Q: The target is a DUF1844 domain-containing protein from unclassified Candidatus Omnitrophota, possibly just one domain of it.

Target sequence: MEASFSLFITGLMMEALLSLGELEHPVTHKKESNFQHAKLLIDTLEMLHKKTRNNLSKDEEEALNSVLYDLRMRFVSKVSEGDNK

Starting minibinder: MPSLDELLEEMRELFMDAAEDLEGEEREEYIEEVEEVFEDYEEAAEDDEDRGIKLLYGLYRLFIIYEKYLPDEGGDEFSEVFERLNSQLLKSL

The predicted pose of the binder on its target:
């Protein structure tokens, strides 16, 4: 298997979605949340975005931007749900 | 050029063909894990507004299965299909 930036980004996105409770774990079939971990994964993607500035293909840049936008929106929504306790 | 459905079928065939490299209980576990992913794909495709995310999650699960069972084998074919599927799904977010 060859290393792929886009596949690596997808992996981080999936881990973040699992940590946000957006996806059921495939073994337990439960949605569980760890917002500290989700934030770390999103911050990691932001750090990667900065370190790869001007070094990504057009498709890679668009993919990373879309992933970050989606995760940021979901994070805000999930945190807002928790604050309504 | 291939449609999303054609790429998904190509991925399924590639993973099922690779089961021939495994034996006994390991082969059975591999087949069960792979089939579970594609069953979840079929469920997601019917009514789900988050279909793209669920397909990407299936791809992620297949990558984990690949690394668990097939780390030393024929990576060029797998790499090509993983990359094409991943790229198509990310563009549709």
């Amino acid at each position: 298997m060859e290393a792929s930036f886009s596949l690596f980004i997808t992996g981080l996105m999936m881990e973040a979605l699992l940590s946000l409770g957006e996806l059921e774990h495939p073994v337990t079939h439960k949605k569980e949340s760890n917002f500290q971990h989700a934030k770390l994964l999103i911050d990691t993607l932001e750090m990667l975005h900065k370190k790869t500035r001007n070094n990504l293909s057009k498709d890679e840049e668009e993919a990373l931007n879309s992933v970050l936008y989606d995760l940021r929106m979901r994070f805000v929504s999930k945190v807002s749900e928790g604050d309504n306790k | 050029m291939p449609s999303l459905d054609e790429l998904l079928e190509e991925m399924r065939e590639l993973f099922m063909d690779a089961a021939e490299d495994l034996e006994g209980e390991e082969r059975e576990e591999y087949i069960e894990e792979v089939e579970e992913v594609f069953e979840d794909y079929e469920e997601a495709a019917e009514d789900d507004e988050d279909r793209g995310i669920k397909l990407l999650y299936g791809l992620y699960r297949l990558f984990i299965i690949y690394e668990k069972y097939l780390p030393d084998e024929g990576g060029d074919e797998f790499s090509e299909v993983f990359e094409r599927l991943n790229s198509q799904l990310l563009k549709s977010l």

How does this design sit?

A: All structures and effects of sequence changes here are inferred by computer prediction, with nothing measured. The binder mainly uses its third and fourth helices. The third covers target M14, L17 and L18 and reaches the loop around target P26. The fourth runs past the target's N-terminal residues toward its A63.

Q: The first variant combines E36A, Y60F and E83N. Binder E36 grazes target P26 and H29, Y60 lies against target G11, M14 and E15 and hydrogen-bonds to E15, and E83 hydrogen-bonds to target S4. Is this a stronger binder?

A: No, it is predicted to be weaker. A36 makes no lasting contact, F60 keeps only target M14, and N83 retains the bond to target S4. Binder Y57 and R61 also leave target P26. Thinner packing may be responsible, but no single change can be blamed.

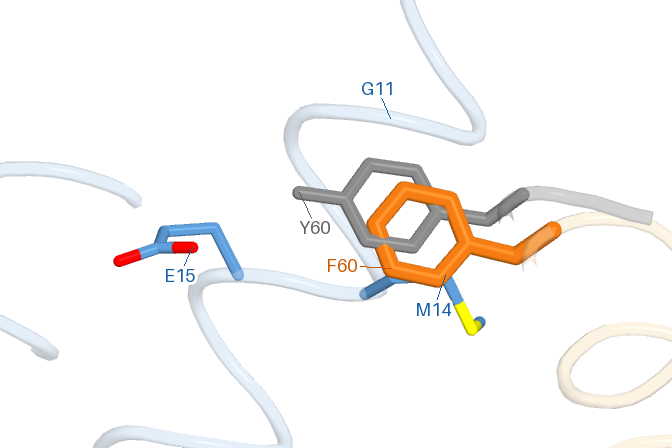
Y60F near target G11, M14 and E15, with the old side chain gray, the new one orange and target residues blue. In every panel, a dashed line is a polar contact in that particular model; a bond that most other predictions lack is treated as absent in the text.

Q: Next come Y60R, S79V and L90Y. Besides Y60, these replace binder S79, which hydrogen-bonds to the backbone of target E2, and L90, which rests on target A63. Summarise the consequence for binding.

A: Greatly reduced binding is predicted, with no reliable placement on the target. Burying a charge, removing a hydroxyl and adding bulk could each contribute.

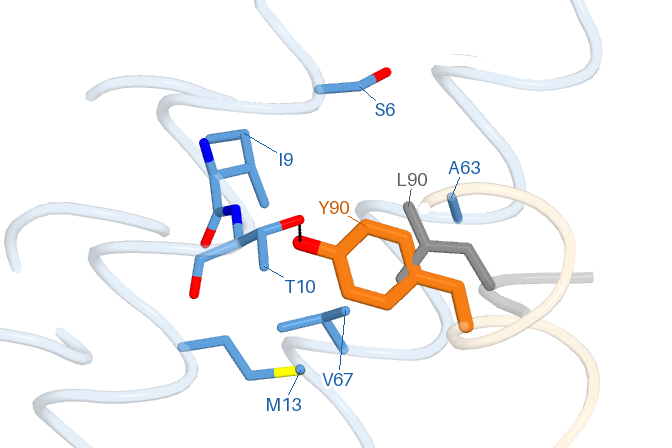
L90Y with target S6, I9, T10, M13, A63 and V67.

Q: The binder's last residue, L93, nestles against target M13 and S66. Does L93D do anything to binding?

A: Yes, it sharply weakens predicted binding, leaving no trustworthy arrangement of the pair. This terminal leucine probably covers a greasy patch where a short, charged aspartate is poorly suited.

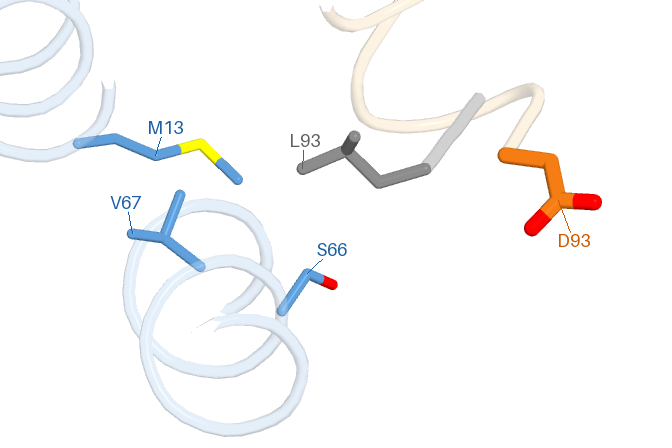
L93D overlaid on the earlier design's pose, beside target M13, S66 and V67.

Q: Binder D76, in the fourth helix, sits near the similarly charged target E2. Is the D76N variant a stronger binder?

A: No, it is expected to bind about as well, so the starting design remains the running best. N76 only brushes target E2. Removing the charge gains nothing evident, suggesting that the repulsion costs little.

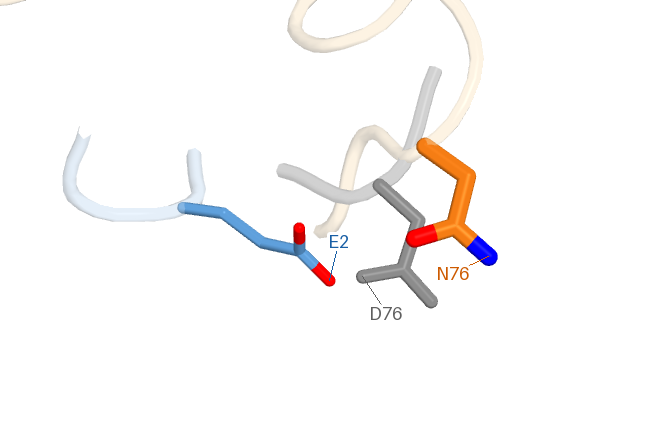
D76N beside target E2.

Q: Now Y57E and R61A join L93D. Binder Y57 spans target M14, L18, L23 and P26, R61 leans on that same proline, and L93 meets target M13 and S66. What is the consequence?

A: Much poorer predicted binding, with no dependable pose. L93D does that alone, so this says little about the other two changes.

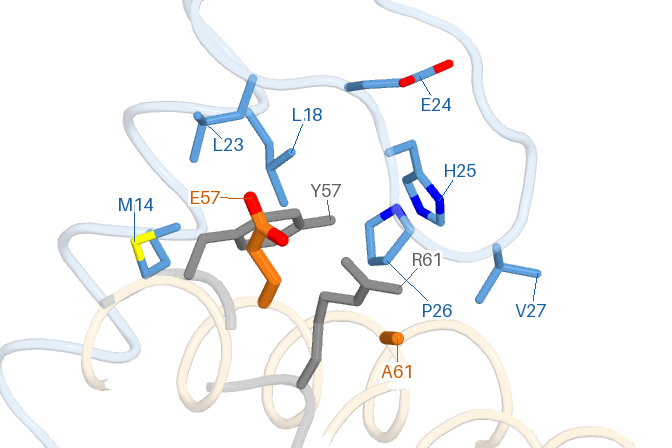
Y57E and R61A near target M14, L18 and the stretch from L23 to V27.

Q: Binder L56, in the third helix, presses against target M14. Does L56A affect binding?

A: Yes, the prediction is that it weakens it. A56 still touches target M14, and binder I53 picks up target R74. Alanine presumably fills the space beside the methionine less completely than leucine.

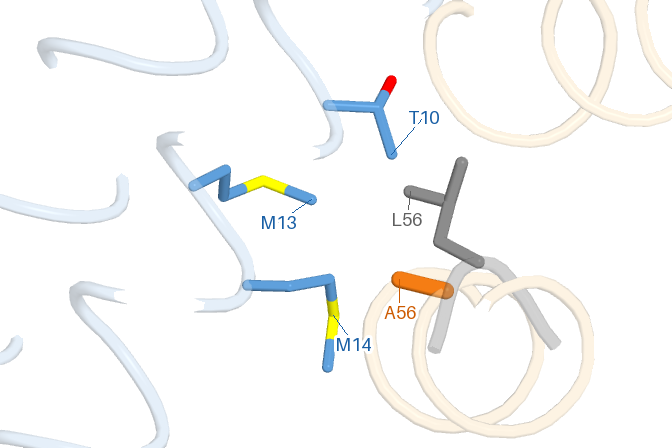
L56A with target T10, M13 and M14.

Q: S79N and E83F replace the binder's hydrogen-bonding partners for the backbone of target E2 and for target S4. Is this variant stronger?

A: No, it is modelled as weaker. N79 keeps the backbone bond and lies against target M1 and E2, while F83 touches target S4 without bonding. Binder Y57 loses target M14, L18 and P26. The lost bond or lost packing could matter, and the two changes cannot be separated.

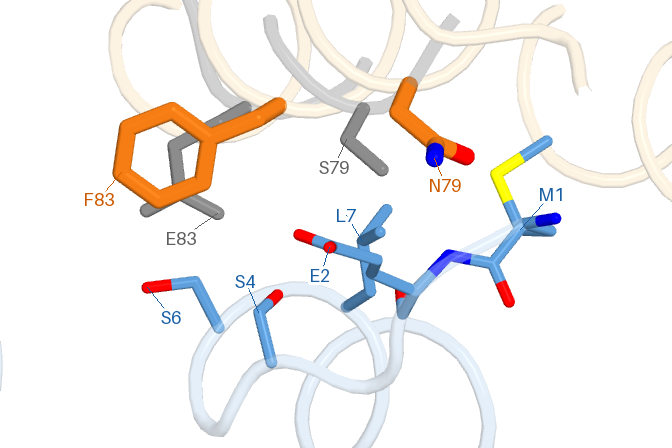
S79N and E83F among target M1, E2, S4, S6 and L7.

Q: Take Y66N with S79M. Binder Y66 touches target M1, and S79 bonds to the backbone of target E2. Summarise the effect.

A: Reduced binding is predicted. N66 has no stable contact, and M79 trades the hydrogen bond for packing against target M1 and L7. Binder F82 also loses target M1, and Y57 loses target M14 and L18. The new hydrophobic contacts apparently fail to compensate.

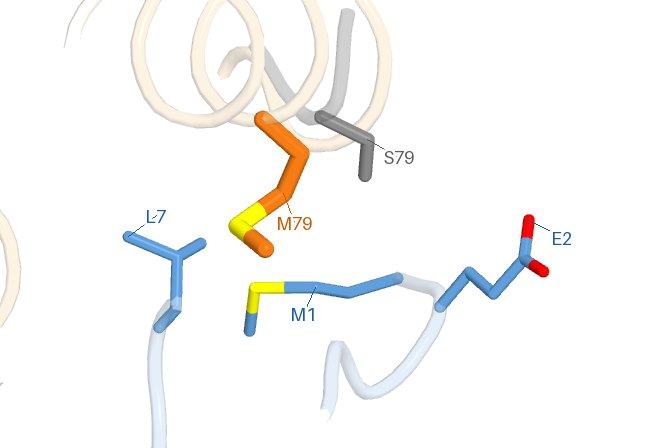
S79M near target M1, E2 and L7.

Q: Next are F63S, D76E and N86L. Binder F63 contacts target M1, and D76 is near target E2. N86 touches target L7 and hydrogen-bonds to target T10 and the backbone of S6. Do they alter binding?

A: Yes, they strengthen predicted binding, and this becomes the running best. L86 fits against target S6, L7 and T10, S63 touches target L7, and E76 stays near target E2. Binder D72 gains a backbone hydrogen bond with target M1. Leucine may suit this partly nonpolar surface better than asparagine, though the credit belongs to the set.

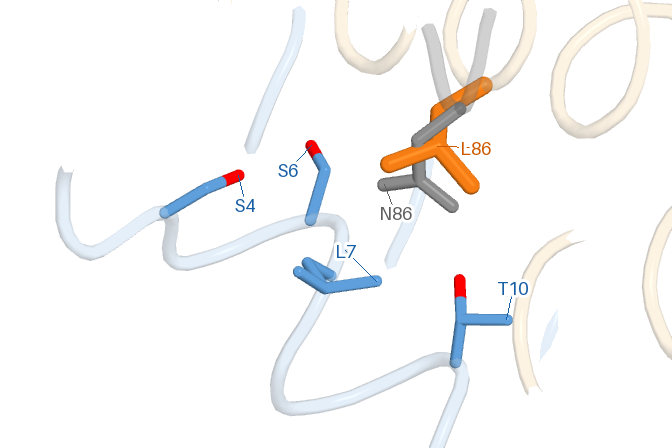
N86L with target S4, S6, L7 and T10.

Q: In that design, binder S87 on the fourth helix has no persistent target contact. Is the S87I variant a stronger binder?

A: Yes, it is predicted to be stronger and is carried forward. I87 reaches target D59, binder E83 gains a hydrogen bond to target S6, and L90 adds target S6 and I9. The larger side chain probably extends the packed surface and helps seat the helix.

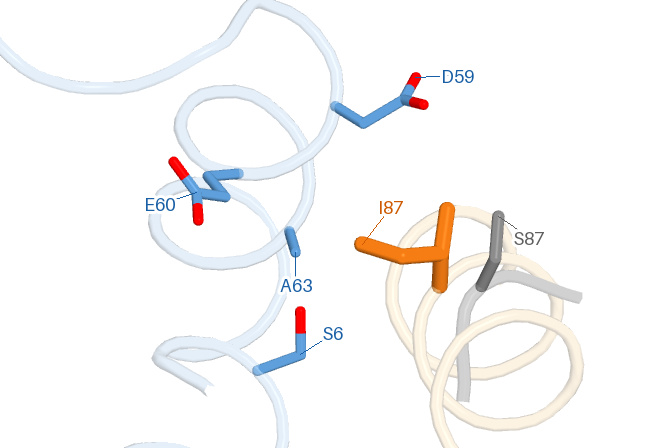
S87I near target S6, D59, E60 and A63.

Q: Then come D50N, Y66P and L90I. Binder D50 forms a salt bridge from a loop to target R74, Y66 touches target M1, and L90 contacts target S6, I9 and A63. What follows for binding?

A: A large predicted reduction, and the binder shifts position. N50 hydrogen-bonds to target R74, P66 makes no sustained contact, and I90 moves to target M13, S66, V67 and D70. Binder S79 and F82 lose their hold on target E2 and M1, respectively. Proline may distort the third helix, but the other changes could contribute too.

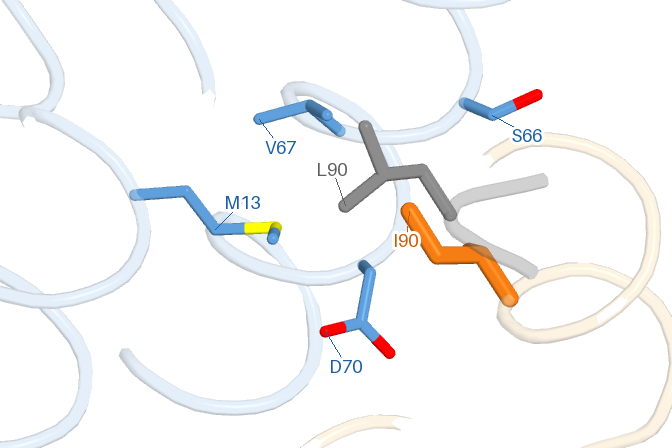
L90I with the earlier binder overlaid on the variant's pose, beside target M13, S66, V67 and D70.

Q: Binder G75, in a loop, skims target M1, while S79 touches target E2 and bonds to its backbone. Do G75D and S79D do anything to binding?

A: Yes, they are computed to strengthen it, and both enter the running best. D75 has no consistent contact. D79 keeps the backbone bond and touches target M1 and E2, despite sharing E2's charge. Binder Y60 gains target L7 and T10 while losing its bond to target E15, and S63 moves from target L7 to M1. Tighter packing may help, but N79 made similar local contacts in a variant predicted to be weaker, so these contacts don't settle the cause.

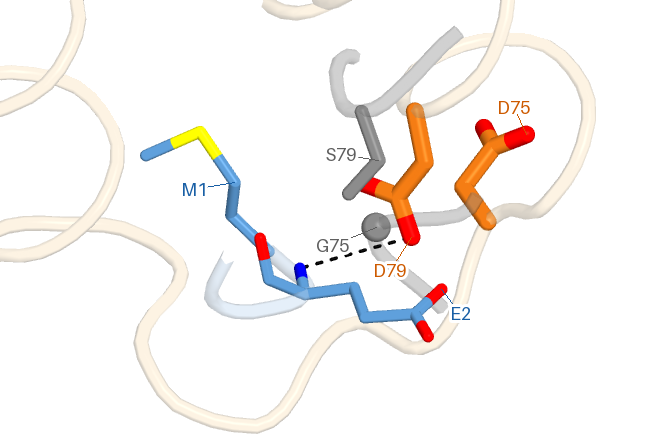
S79D and G75D beside target M1 and E2.

Q: Binder L90 now rests on target S6 and A63. Is the L90Q variant stronger?

A: No, weaker binding is expected. Q90 hydrogen-bonds to target T10 and the backbone of S6, and touches target A63 and V67, while binder L93 loses target S66. The new bonds probably don't repay the cost of burying a polar amide.

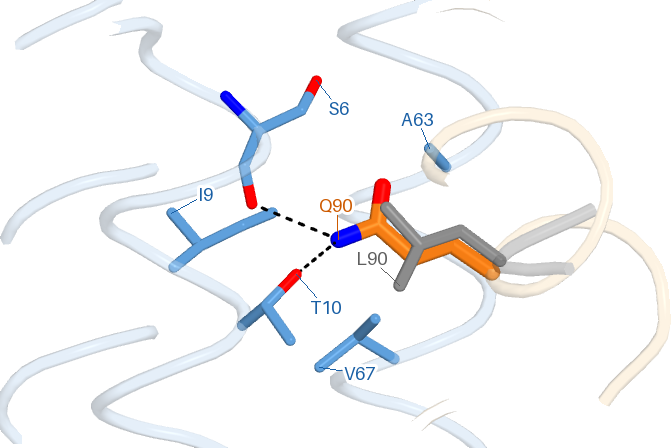
L90Q among target S6, I9, T10, A63 and V67.

Q: Binder L86 sits against target S6, L7 and T10. Summarise the consequence of L86Y.

A: Severely reduced binding in the prediction. Y86 touches the same residues, but binder Y60 and F82 both lose target L7, and binder E67 loses a bond to the backbone of target M1. The ring seems too large, disturbing its neighbours' packing.

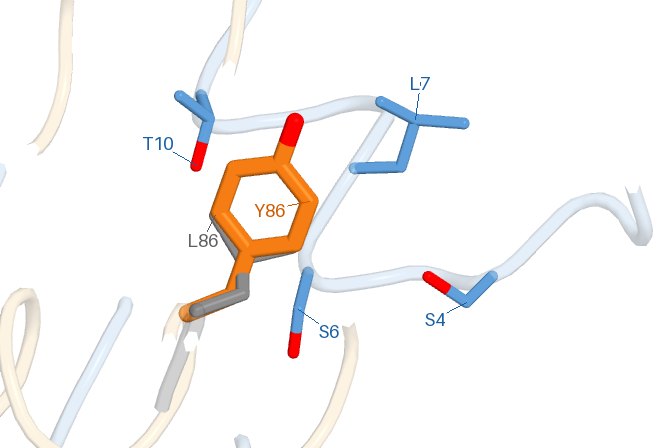
L86Y with target S4, S6, L7 and T10.

Q: Back at binder L90, against target S6 and A63, does L90W make a difference?

A: Yes, it greatly weakens modelled binding. W90 contacts target I9, T10, A63 and V67 and hydrogen-bonds to T10. However, the binder's I53, Y60 and S63 lose target L17, T10 and M1, respectively. The bulky ring may gain local contacts by prying the third helix away.

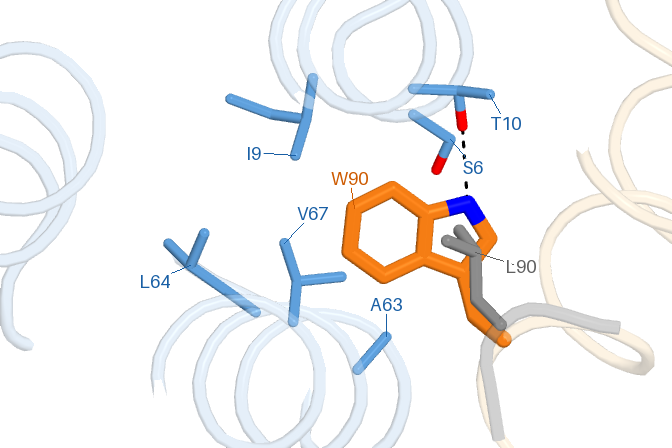
L90W among target S6, I9, T10, A63, L64 and V67.

Q: Binder K91, near the end of the fourth helix, lies against target D59 and E62 and forms salt bridges with both. Is the K91L variant a stronger binder?

A: No, it is predicted to bind about as well and is not kept. L91 touches only target E62. The salt bridges may be worth little because water competes for these charges.

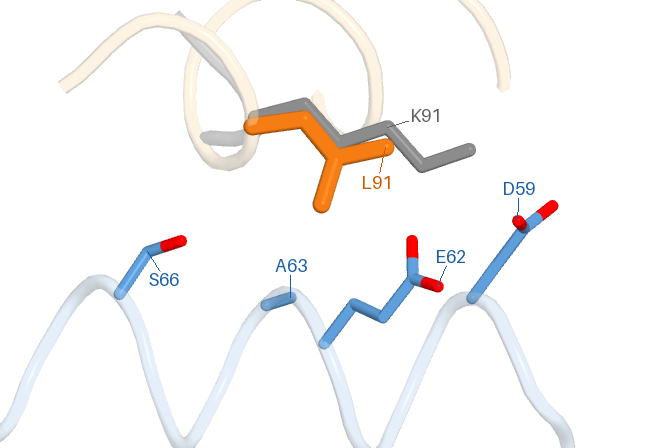
K91L near target D59, E62, A63 and S66.

Q: Which design is best overall?

A: The one carrying F63S, G75D, D76E, S79D, N86L and S87I. Its predicted binding is far better than the starting design's, and its interface is modelled with confidence.

Final sequence: MPSLDELLEEMRELFMDAAEDLEGEEREEYIEEVEEVFEDYEEAAEDDEDRGIKLLYGLYRLSIIYEKYLPDEGDEEFDEVFERLLIQLLKSL

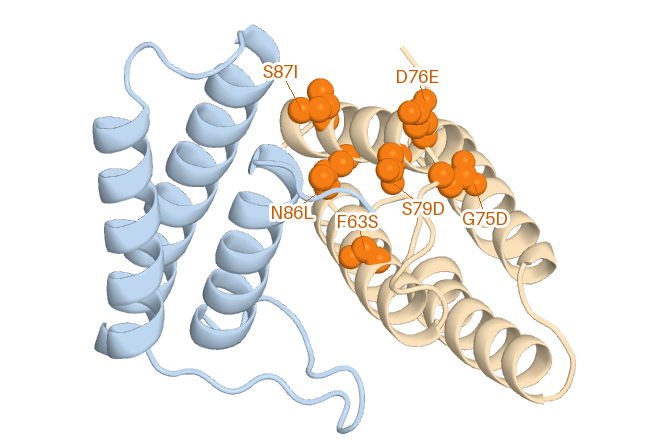
The final complex, with the target pale blue, the binder pale orange and side chains that differ from the start as orange spheres.

Q: What does this target want from a binder?

A: The predictions favor well-fitted hydrophobic side chains along two helices. On the binder's fourth, that means leucine at 86 against target S6, L7 and T10, isoleucine at 87 against target D59, and leucine at 90 against target S6 and A63, followed by L93 over target M13. On the third, they favor leucine over alanine at 56, beside target M14. Binder Y57 and Y60 also cover that methionine, though neither is changed alone.

The best design holds the target's N-terminal stretch with binder Y66 and F82 on target M1, and with hydrogen bonds from binder D79 and E83 to target E2, S4 and S6. Binder D50 pairs with target R74. These contacts are not tested singly, while charge at binder 76 and 91 appears to matter little.

The predictions argue against large aromatic rings at binder 86 and 90, glutamine at 90 and aspartate at 93. Extra local contacts are no advantage in these models when they come at the expense of packing elsewhere.